# Designing an antibody Fv against lumazine synthase

The target is 6,7-dimethyl-8-ribityllumazine synthase from Alphaproteobacteria.

Target sequence: MNKVLIVEATLHPDTADALSSAVRFVLEQNGIEYERVQVSGIFEIPAAVSIALDAFDYDGAIVVGSLIGQESITLNTIYQECARGVNDISIHFSLPIGFGIFMVENEAQALEQASAIGKQAATCCLELIKIKNLYQSFHNDSGSGYKN

Starting Fv, numbered sequentially along each chain: VH: EVQLQQSGPELVQPGASVKISCKTSGYDFDAYSIHWVKQSHGKSLEWIGGIKPDDGETSYKQSFKDKATLTVDKSSSTAYMELNSLTSEDSAVYYCATAAHIYWGQGTLVTVSA VL: DILLTQSPAILSVSPGERVSFSCRASQSIDDYLHWFQQRINGSPRLLIEYATTSLSGIPSRFSGSGSGTDFTLTINSVESEDIADYYCQQKKEDPRTFGSGTKLEIK

Computed backbone of the complex, before any changes:
Amino acid sequence: MNKVLIVEATLHPDTADALSSAVRFVLEQNGIEYERVQVSGIFEIPAAVSIALDAFDYDGAIVVGSLIGQESITLNTIYQECARGVNDISIHFSLPIGFGIFMVENEAQALEQASAIGKQAATCCLELIKIKNLYQSFHNDSGSGYKN
Amino acid sequence: EVQLQQSGPELVQPGASVKISCKTSGYDFDAYSIHWVKQSHGKSLEWIGGIKPDDGETSYKQSFKDKATLTVDKSSSTAYMELNSLTSEDSAVYYCATAAHIYWGQGTLVTVSA
Amino acid sequence: DILLTQSPAILSVSPGERVSFSCRASQSIDDYLHWFQQRINGSPRLLIEYATTSLSGIPSRFSGSGSGTDFTLTINSVESEDIADYYCQQKKEDPRTFGSGTKLEIK
């Protein structure tokens, strides 16, 4: 039974709700169980994922959130460090992670994109889960793995 | 283009109920909440509540919990607000608005008279 | 509920003048303060979100500033089309609340 962690940055609540609804729609359509964790901003997302992985096993994670405002060194740094931290966790633990974090200038732009971004992040997570399961099946059947 | 088209003006008697519609187009209705705002005498704006179309979750200002009922019809991309037990204090223009109050309907005048 | 106090109630200025609208919150709302314009017989129109961020299509003469409890909307050079009521709104917590408005009149 697949279980996915959803980490949601809620600094912009209306956009966060739209992202969360889109993710949950895709997971429910695929019969995937999930748990939700909310944080204030996207900078907290990598830490929240890491803390949750220390406590529970997940088949994947999905991270969603928005940065709204005029592009700046500060906003770009926050975005880049979040993306780097999430990617580092995914690679280190071989954990499928769907990435639905984006930058826009205002909330009207965010709301135009949130549904599509949330659905894409969830879909990407599920695709990576399929990839992981395929190669775990291959290793189990090869006779060179730990369980043959 | 995002549009919110509200139902027309209502002239009703005290004690009656009215149901105002807000038909939306130009965006993903299921993804975003719809909010309702009261404006008496073209002056102060008062938030009534909001509804999330995906699961029907509602939030109300406490003073409106027994006055207003918010619903949605996803198949027609339409939000509704029903006001019950109308009094002269309910005479106002009522607006619907999208999430973050970015797009607004044209308003619906409700006049309660004896 | 978070109270928003707008002052003054009426601003009367000549075209081309700079005007400022004040909004004060009863408690900190960080930057969760939004500004609306409402022309006579019109619907409210969002001008500024999150204290300082202008929406697309808003004239550059409009700007917002402030955080915490004290917020300002500024029109650098007032035009006749700016005749309207101006409202602040907080979305920090429900119930969302509006200020009582400031009426802008052009001489």

All structures and binding outcomes here are computational predictions, not experimental measurements.

## The first two heavy-chain loops

What is the expected effect of heavy-chain A31H on binding, relative to the starting design?

Result: Likely much improved. In CDR-H1, alanine only grazes target A18 and S115. Histidine hydrogen-bonds to target S21 and packs against S21, A22 and F25, while heavy-chain Y32 gains contacts with target A114 and S115. A ring with polar nitrogens seems well matched to this partly polar, partly hydrophobic helix face. This variant becomes the incumbent.

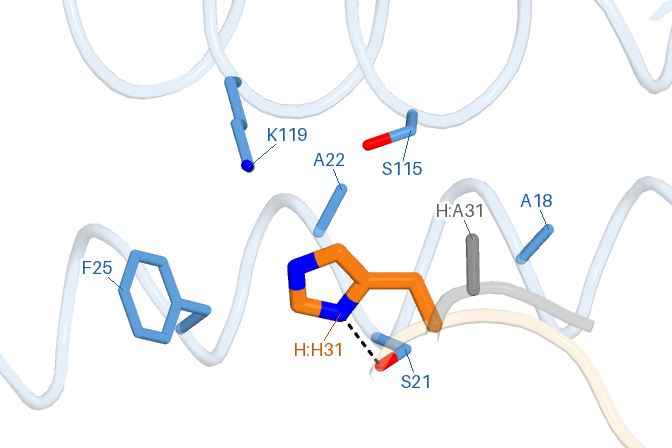
Heavy-chain A31H near target S21, A22 and F25, with the old side chain gray, the new one orange and target residues blue. Throughout, dashed lines are the polar contacts of just the one model drawn; the discussion ignores those that don't recur across predictions.

Suppose heavy-chain Y32N/D54Y is introduced. What happens to binding?

Result: It is predicted to improve. Asparagine in CDR-H1 gives up tyrosine's packing and its hydrogen bonds to the target backbone at L111 and S115. In CDR-H2, Y54 trades aspartate's bonds with target S21 and R24 for packing on R24, F25 and E28 and a hydrogen bond to E28. Heavy-chain D55 takes over the R24 salt bridge. The new aromatic contacts may outweigh the losses, but neither change is tested alone. Both are carried forward.

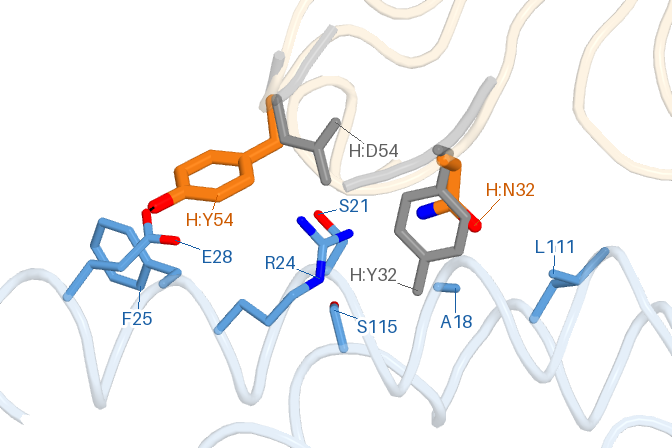
Heavy-chain Y32N/D54Y with target A18, R24, F25, E28 and L111.

With heavy-chain D28F/Y54W, is the complex more or less stable?

Result: Much less stable, the model predicts. Phenylalanine in CDR-H1 still packs on target S115 but loses aspartate's hydrogen bond to it and the salt bridge to target K119. Tryptophan leaves target R24, F25 and E28 for D17 and S21, and heavy-chain D55 loses its salt bridge. Either change could be responsible, and the incumbent stays.

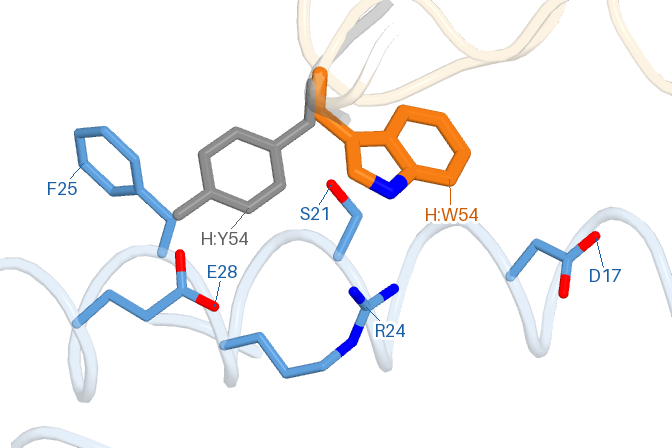
Heavy-chain Y54W with target D17, S21, R24, F25 and E28.

## Across the heavy-chain loops

How is heavy-chain A100G expected to compare with the incumbent?

Result: Likely comparable. This CDR-H3 position keeps its backbone hydrogen bond to target D14 and loses its packing on target D14 and E107. The methyl group apparently adds little, and the incumbent keeps alanine.

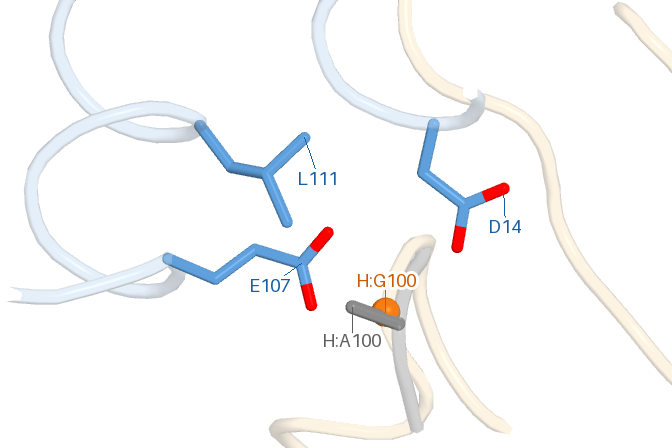
Heavy-chain A100G with target D14, E107 and L111.

Suppose heavy-chain D55E goes into CDR-H2. How does binding respond?

Result: It is expected to improve. Glutamate keeps the salt bridge to target R24, and adds packing on that arginine and a hydrogen bond to target S21. One extra methylene plausibly lets the same charge reach both partners. This variant is the new incumbent.

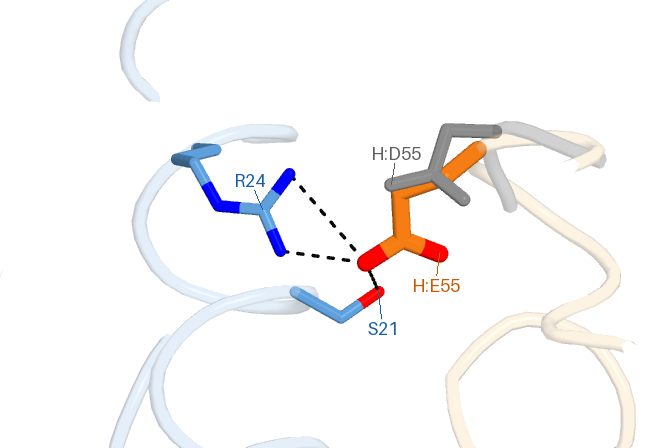
Heavy-chain D55E with target S21 and R24.

If heavy-chain D28T goes in, does the complex gain or lose stability?

Result: The predicted loss is large. Threonine makes no lasting target contact, whereas aspartate bonds with target S115 and K119. Heavy-chain D30 picks up a salt bridge to K119, but heavy-chain H31, Y54 and E55 each lose some packing. With the earlier phenylalanine variant, this suggests that the acid is needed at position 28 itself. D28 stays.

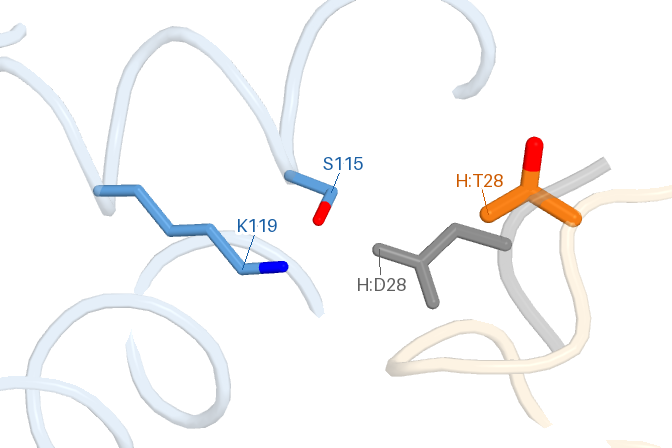
Heavy-chain D28T with target S115 and K119.

What binding outcome is expected from heavy-chain H31A, which restores the starting residue?

Result: Likely much impaired. Alanine packs only on target S115, giving up the hydrogen bond to target S21 and the packing on S21, A22 and F25. Histidine's advantage therefore holds even after its neighbours have changed, and it remains.

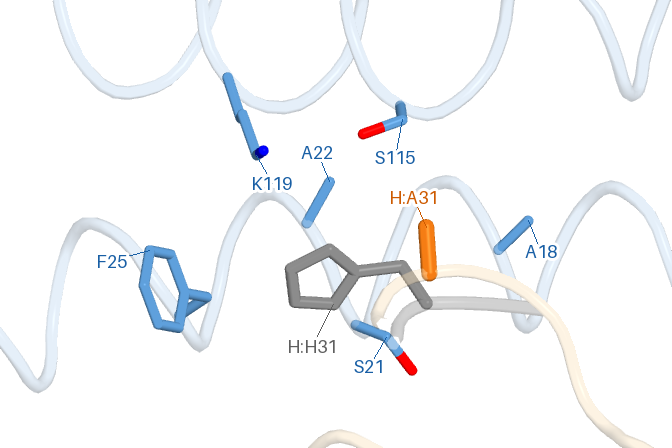
Heavy-chain H31A with target S21, A22, F25 and S115.

Suppose CDR-H1 receives heavy-chain D30P. What becomes of binding?

Result: Little change is predicted. Aspartate and proline both only brush target S21, and the loop seems to tolerate the more rigid backbone. The change is not kept.

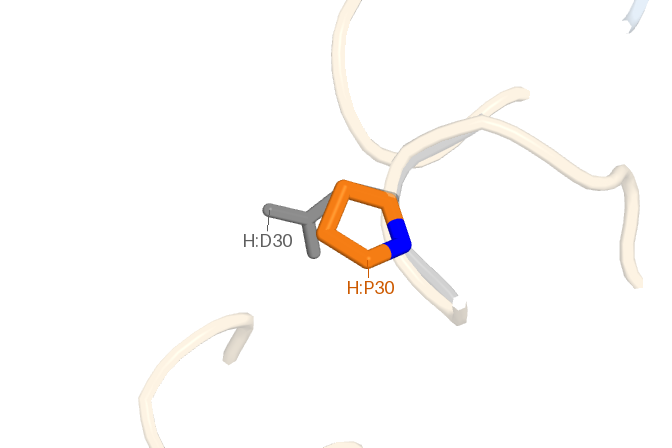
Heavy-chain D30P, with no target residue near enough to draw.

Would heavy-chain D30N make the complex more or less stable?

Result: About equally stable in the model. Asparagine is just as marginal a neighbour of target S21. Unlike the acid at heavy-chain position 28, this one appears dispensable, though the incumbent retains it.

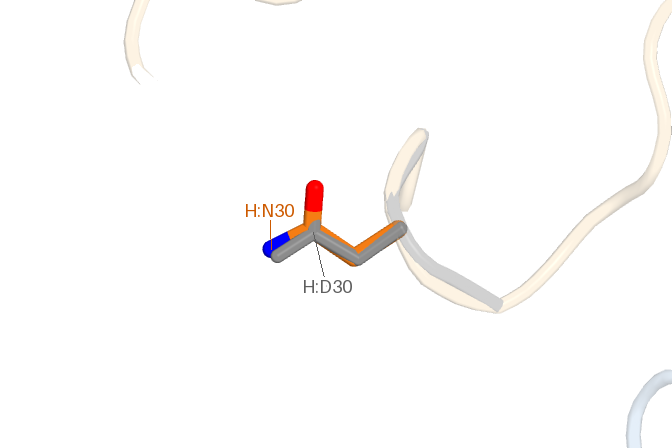
Heavy-chain D30N, with no target residue close enough to show.

How should heavy-chain Y54H/E55S fare against the incumbent?

Result: Binding is predicted to be impaired. Histidine preserves the packing on target F25 and the hydrogen bond to target E28, though not the packing on E28. Serine loses all of glutamate's contacts with target S21 and R24. That looks the larger cost, but the pair does not separate the two. Neither change is kept.

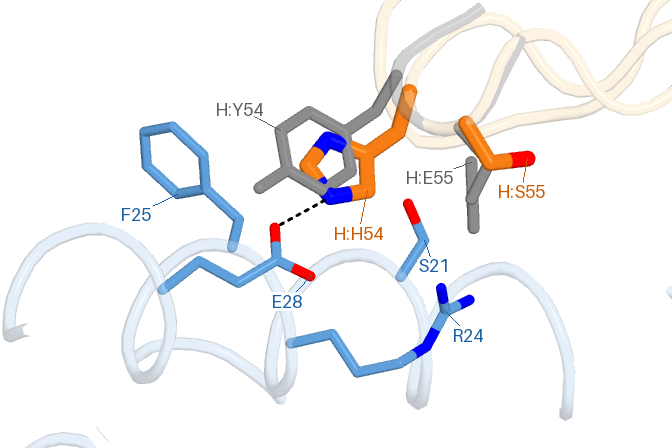
Heavy-chain Y54H/E55S with target S21, R24, F25 and E28.

Suppose heavy-chain E55Y is made on its own. What happens to binding?

Result: It is predicted to weaken. Tyrosine packs on target S21, R24 and E28 and hydrogen-bonds to E28, but the R24 salt bridge and S21 hydrogen bond vanish. Heavy-chain Y54 also stops packing on E28. Broader contact apparently cannot replace the charge pair, so E55 stays.

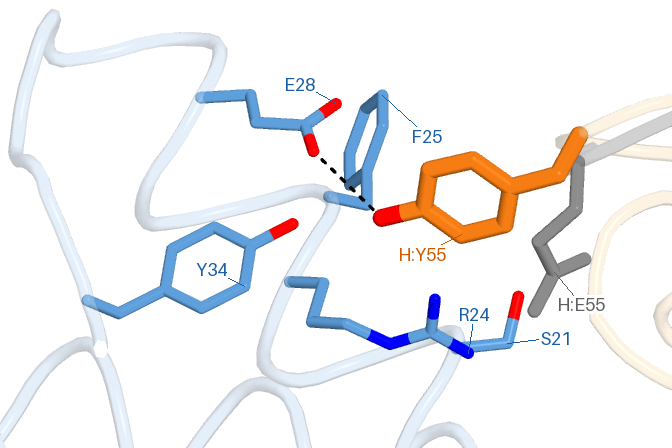
Heavy-chain E55Y with target S21, R24, F25 and E28.

## CDR-H3 and CDR-H2

If heavy-chain I102V goes into CDR-H3, is the complex more or less stable?

Result: Its modelled stability is about the same. Both branched hydrophobic side chains pack on target A108, so isoleucine's extra carbon seems unimportant. The incumbent is unchanged.

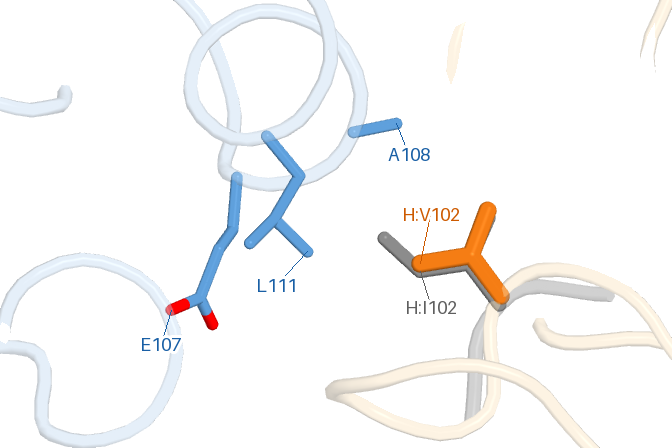
Heavy-chain I102V with target E107, A108 and L111.

What is the expected outcome of heavy-chain K52R/A100N?

Result: Likely impaired binding, in the model. Arginine in CDR-H2 keeps lysine's salt bridge to target D17, but loses the packing there and lies near the like charge of target R24. Asparagine hydrogen-bonds to the backbone of target E107, giving up alanine's backbone bond to target D14 and its packing on both. Heavy-chain contacts around target L111 also rearrange. Repulsion or the lost D14 bond could explain the decline, and neither change is adopted.

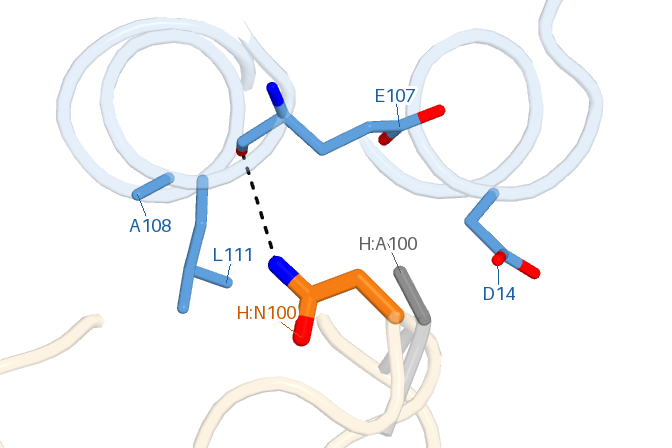
Heavy-chain A100N with target D14, E107, A108 and L111.

## Light-chain CDR-L2

Suppose light-chain S54E is introduced. How does binding respond?

Result: Probably little change, by prediction. Serine and glutamate alike hardly reach target N106. Light-chain L55 gains packing on N106 while light-chain S56 loses its hydrogen bond to it. The incumbent stands.

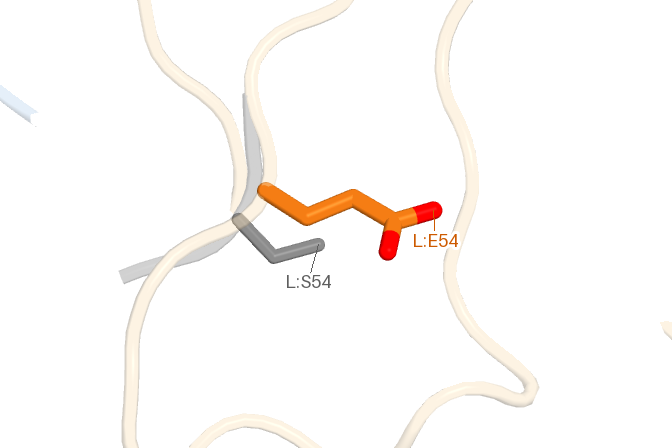
Light-chain S54E, with no target residue near enough to draw.

With the opposite charge, light-chain S54K, is the complex more or less stable?

Result: About equally stable, as computed. Lysine also only skims target N106. Indifference to either charge suggests that this position lies outside the working interface, and serine stays.

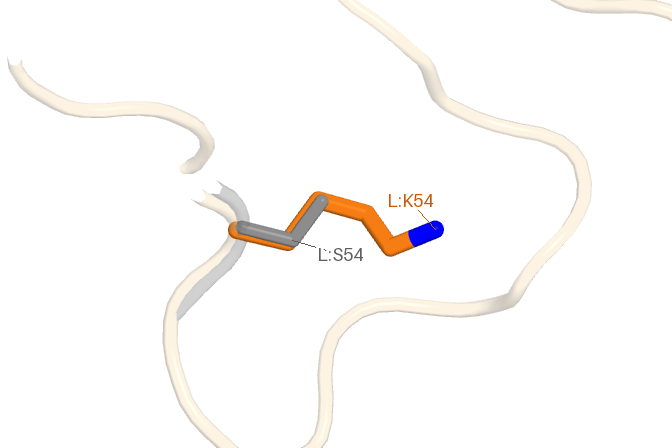
Light-chain S54K, with no target residue close enough to show.

How is light-chain S56G expected to bind relative to the incumbent?

Result: Likely comparably. Glycine removes serine's hydrogen bond to target N106 at no evident cost, perhaps because water can satisfy such a peripheral partner equally well. The change is not carried forward.

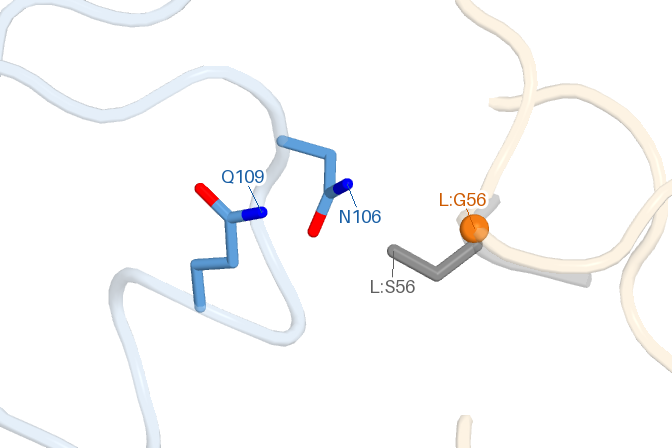
Light-chain S56G with target N106 and Q109.

## The whole interface

The best design carries heavy-chain A31H/Y32N/D54Y/D55E and the original light chain. It is predicted to bind far better than the starting design, with a confidently modelled interface.

Final sequence: VH: EVQLQQSGPELVQPGASVKISCKTSGYDFDHNSIHWVKQSHGKSLEWIGGIKPYEGETSYKQSFKDKATLTVDKSSSTAYMELNSLTSEDSAVYYCATAAHIYWGQGTLVTVSA VL: DILLTQSPAILSVSPGERVSFSCRASQSIDDYLHWFQQRINGSPRLLIEYATTSLSGIPSRFSGSGSGTDFTLTINSVESEDIADYYCQQKKEDPRTFGSGTKLEIK

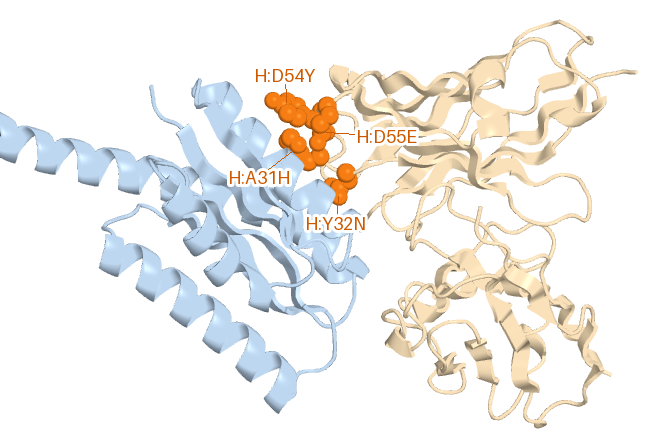
The final complex, with the target pale blue, the binder pale orange and side chains that differ from the start as orange spheres.

The predictions favor a heavy chain with three well-supported features: histidine at 31 against target S21, A22 and F25; aspartate at 28 for target S115 and K119; and glutamate at 55 for target S21 and R24. They also favor tyrosine at heavy-chain 54, against target F25 and E28, and lysine at heavy-chain 52, against target D17, although both are tested only in paired changes.

Target D14 is held by the backbone of heavy-chain A100 and by light-chain K91 and R96. Light-chain Y32, E49 and Y50 cover target L11 to P13, N106 and E107. These light-chain residues are never varied, so their importance is inferred from contacts alone.

The predictions argue against neutral replacements for the acids at heavy-chain 28 and 55, even aromatic ones, and against shrinking heavy-chain 31 to alanine. Trimming heavy-chain 100 or 102 is tolerated, as are the changes tried at heavy-chain 30 and light-chain 54 and 56, but none offers a predicted gain.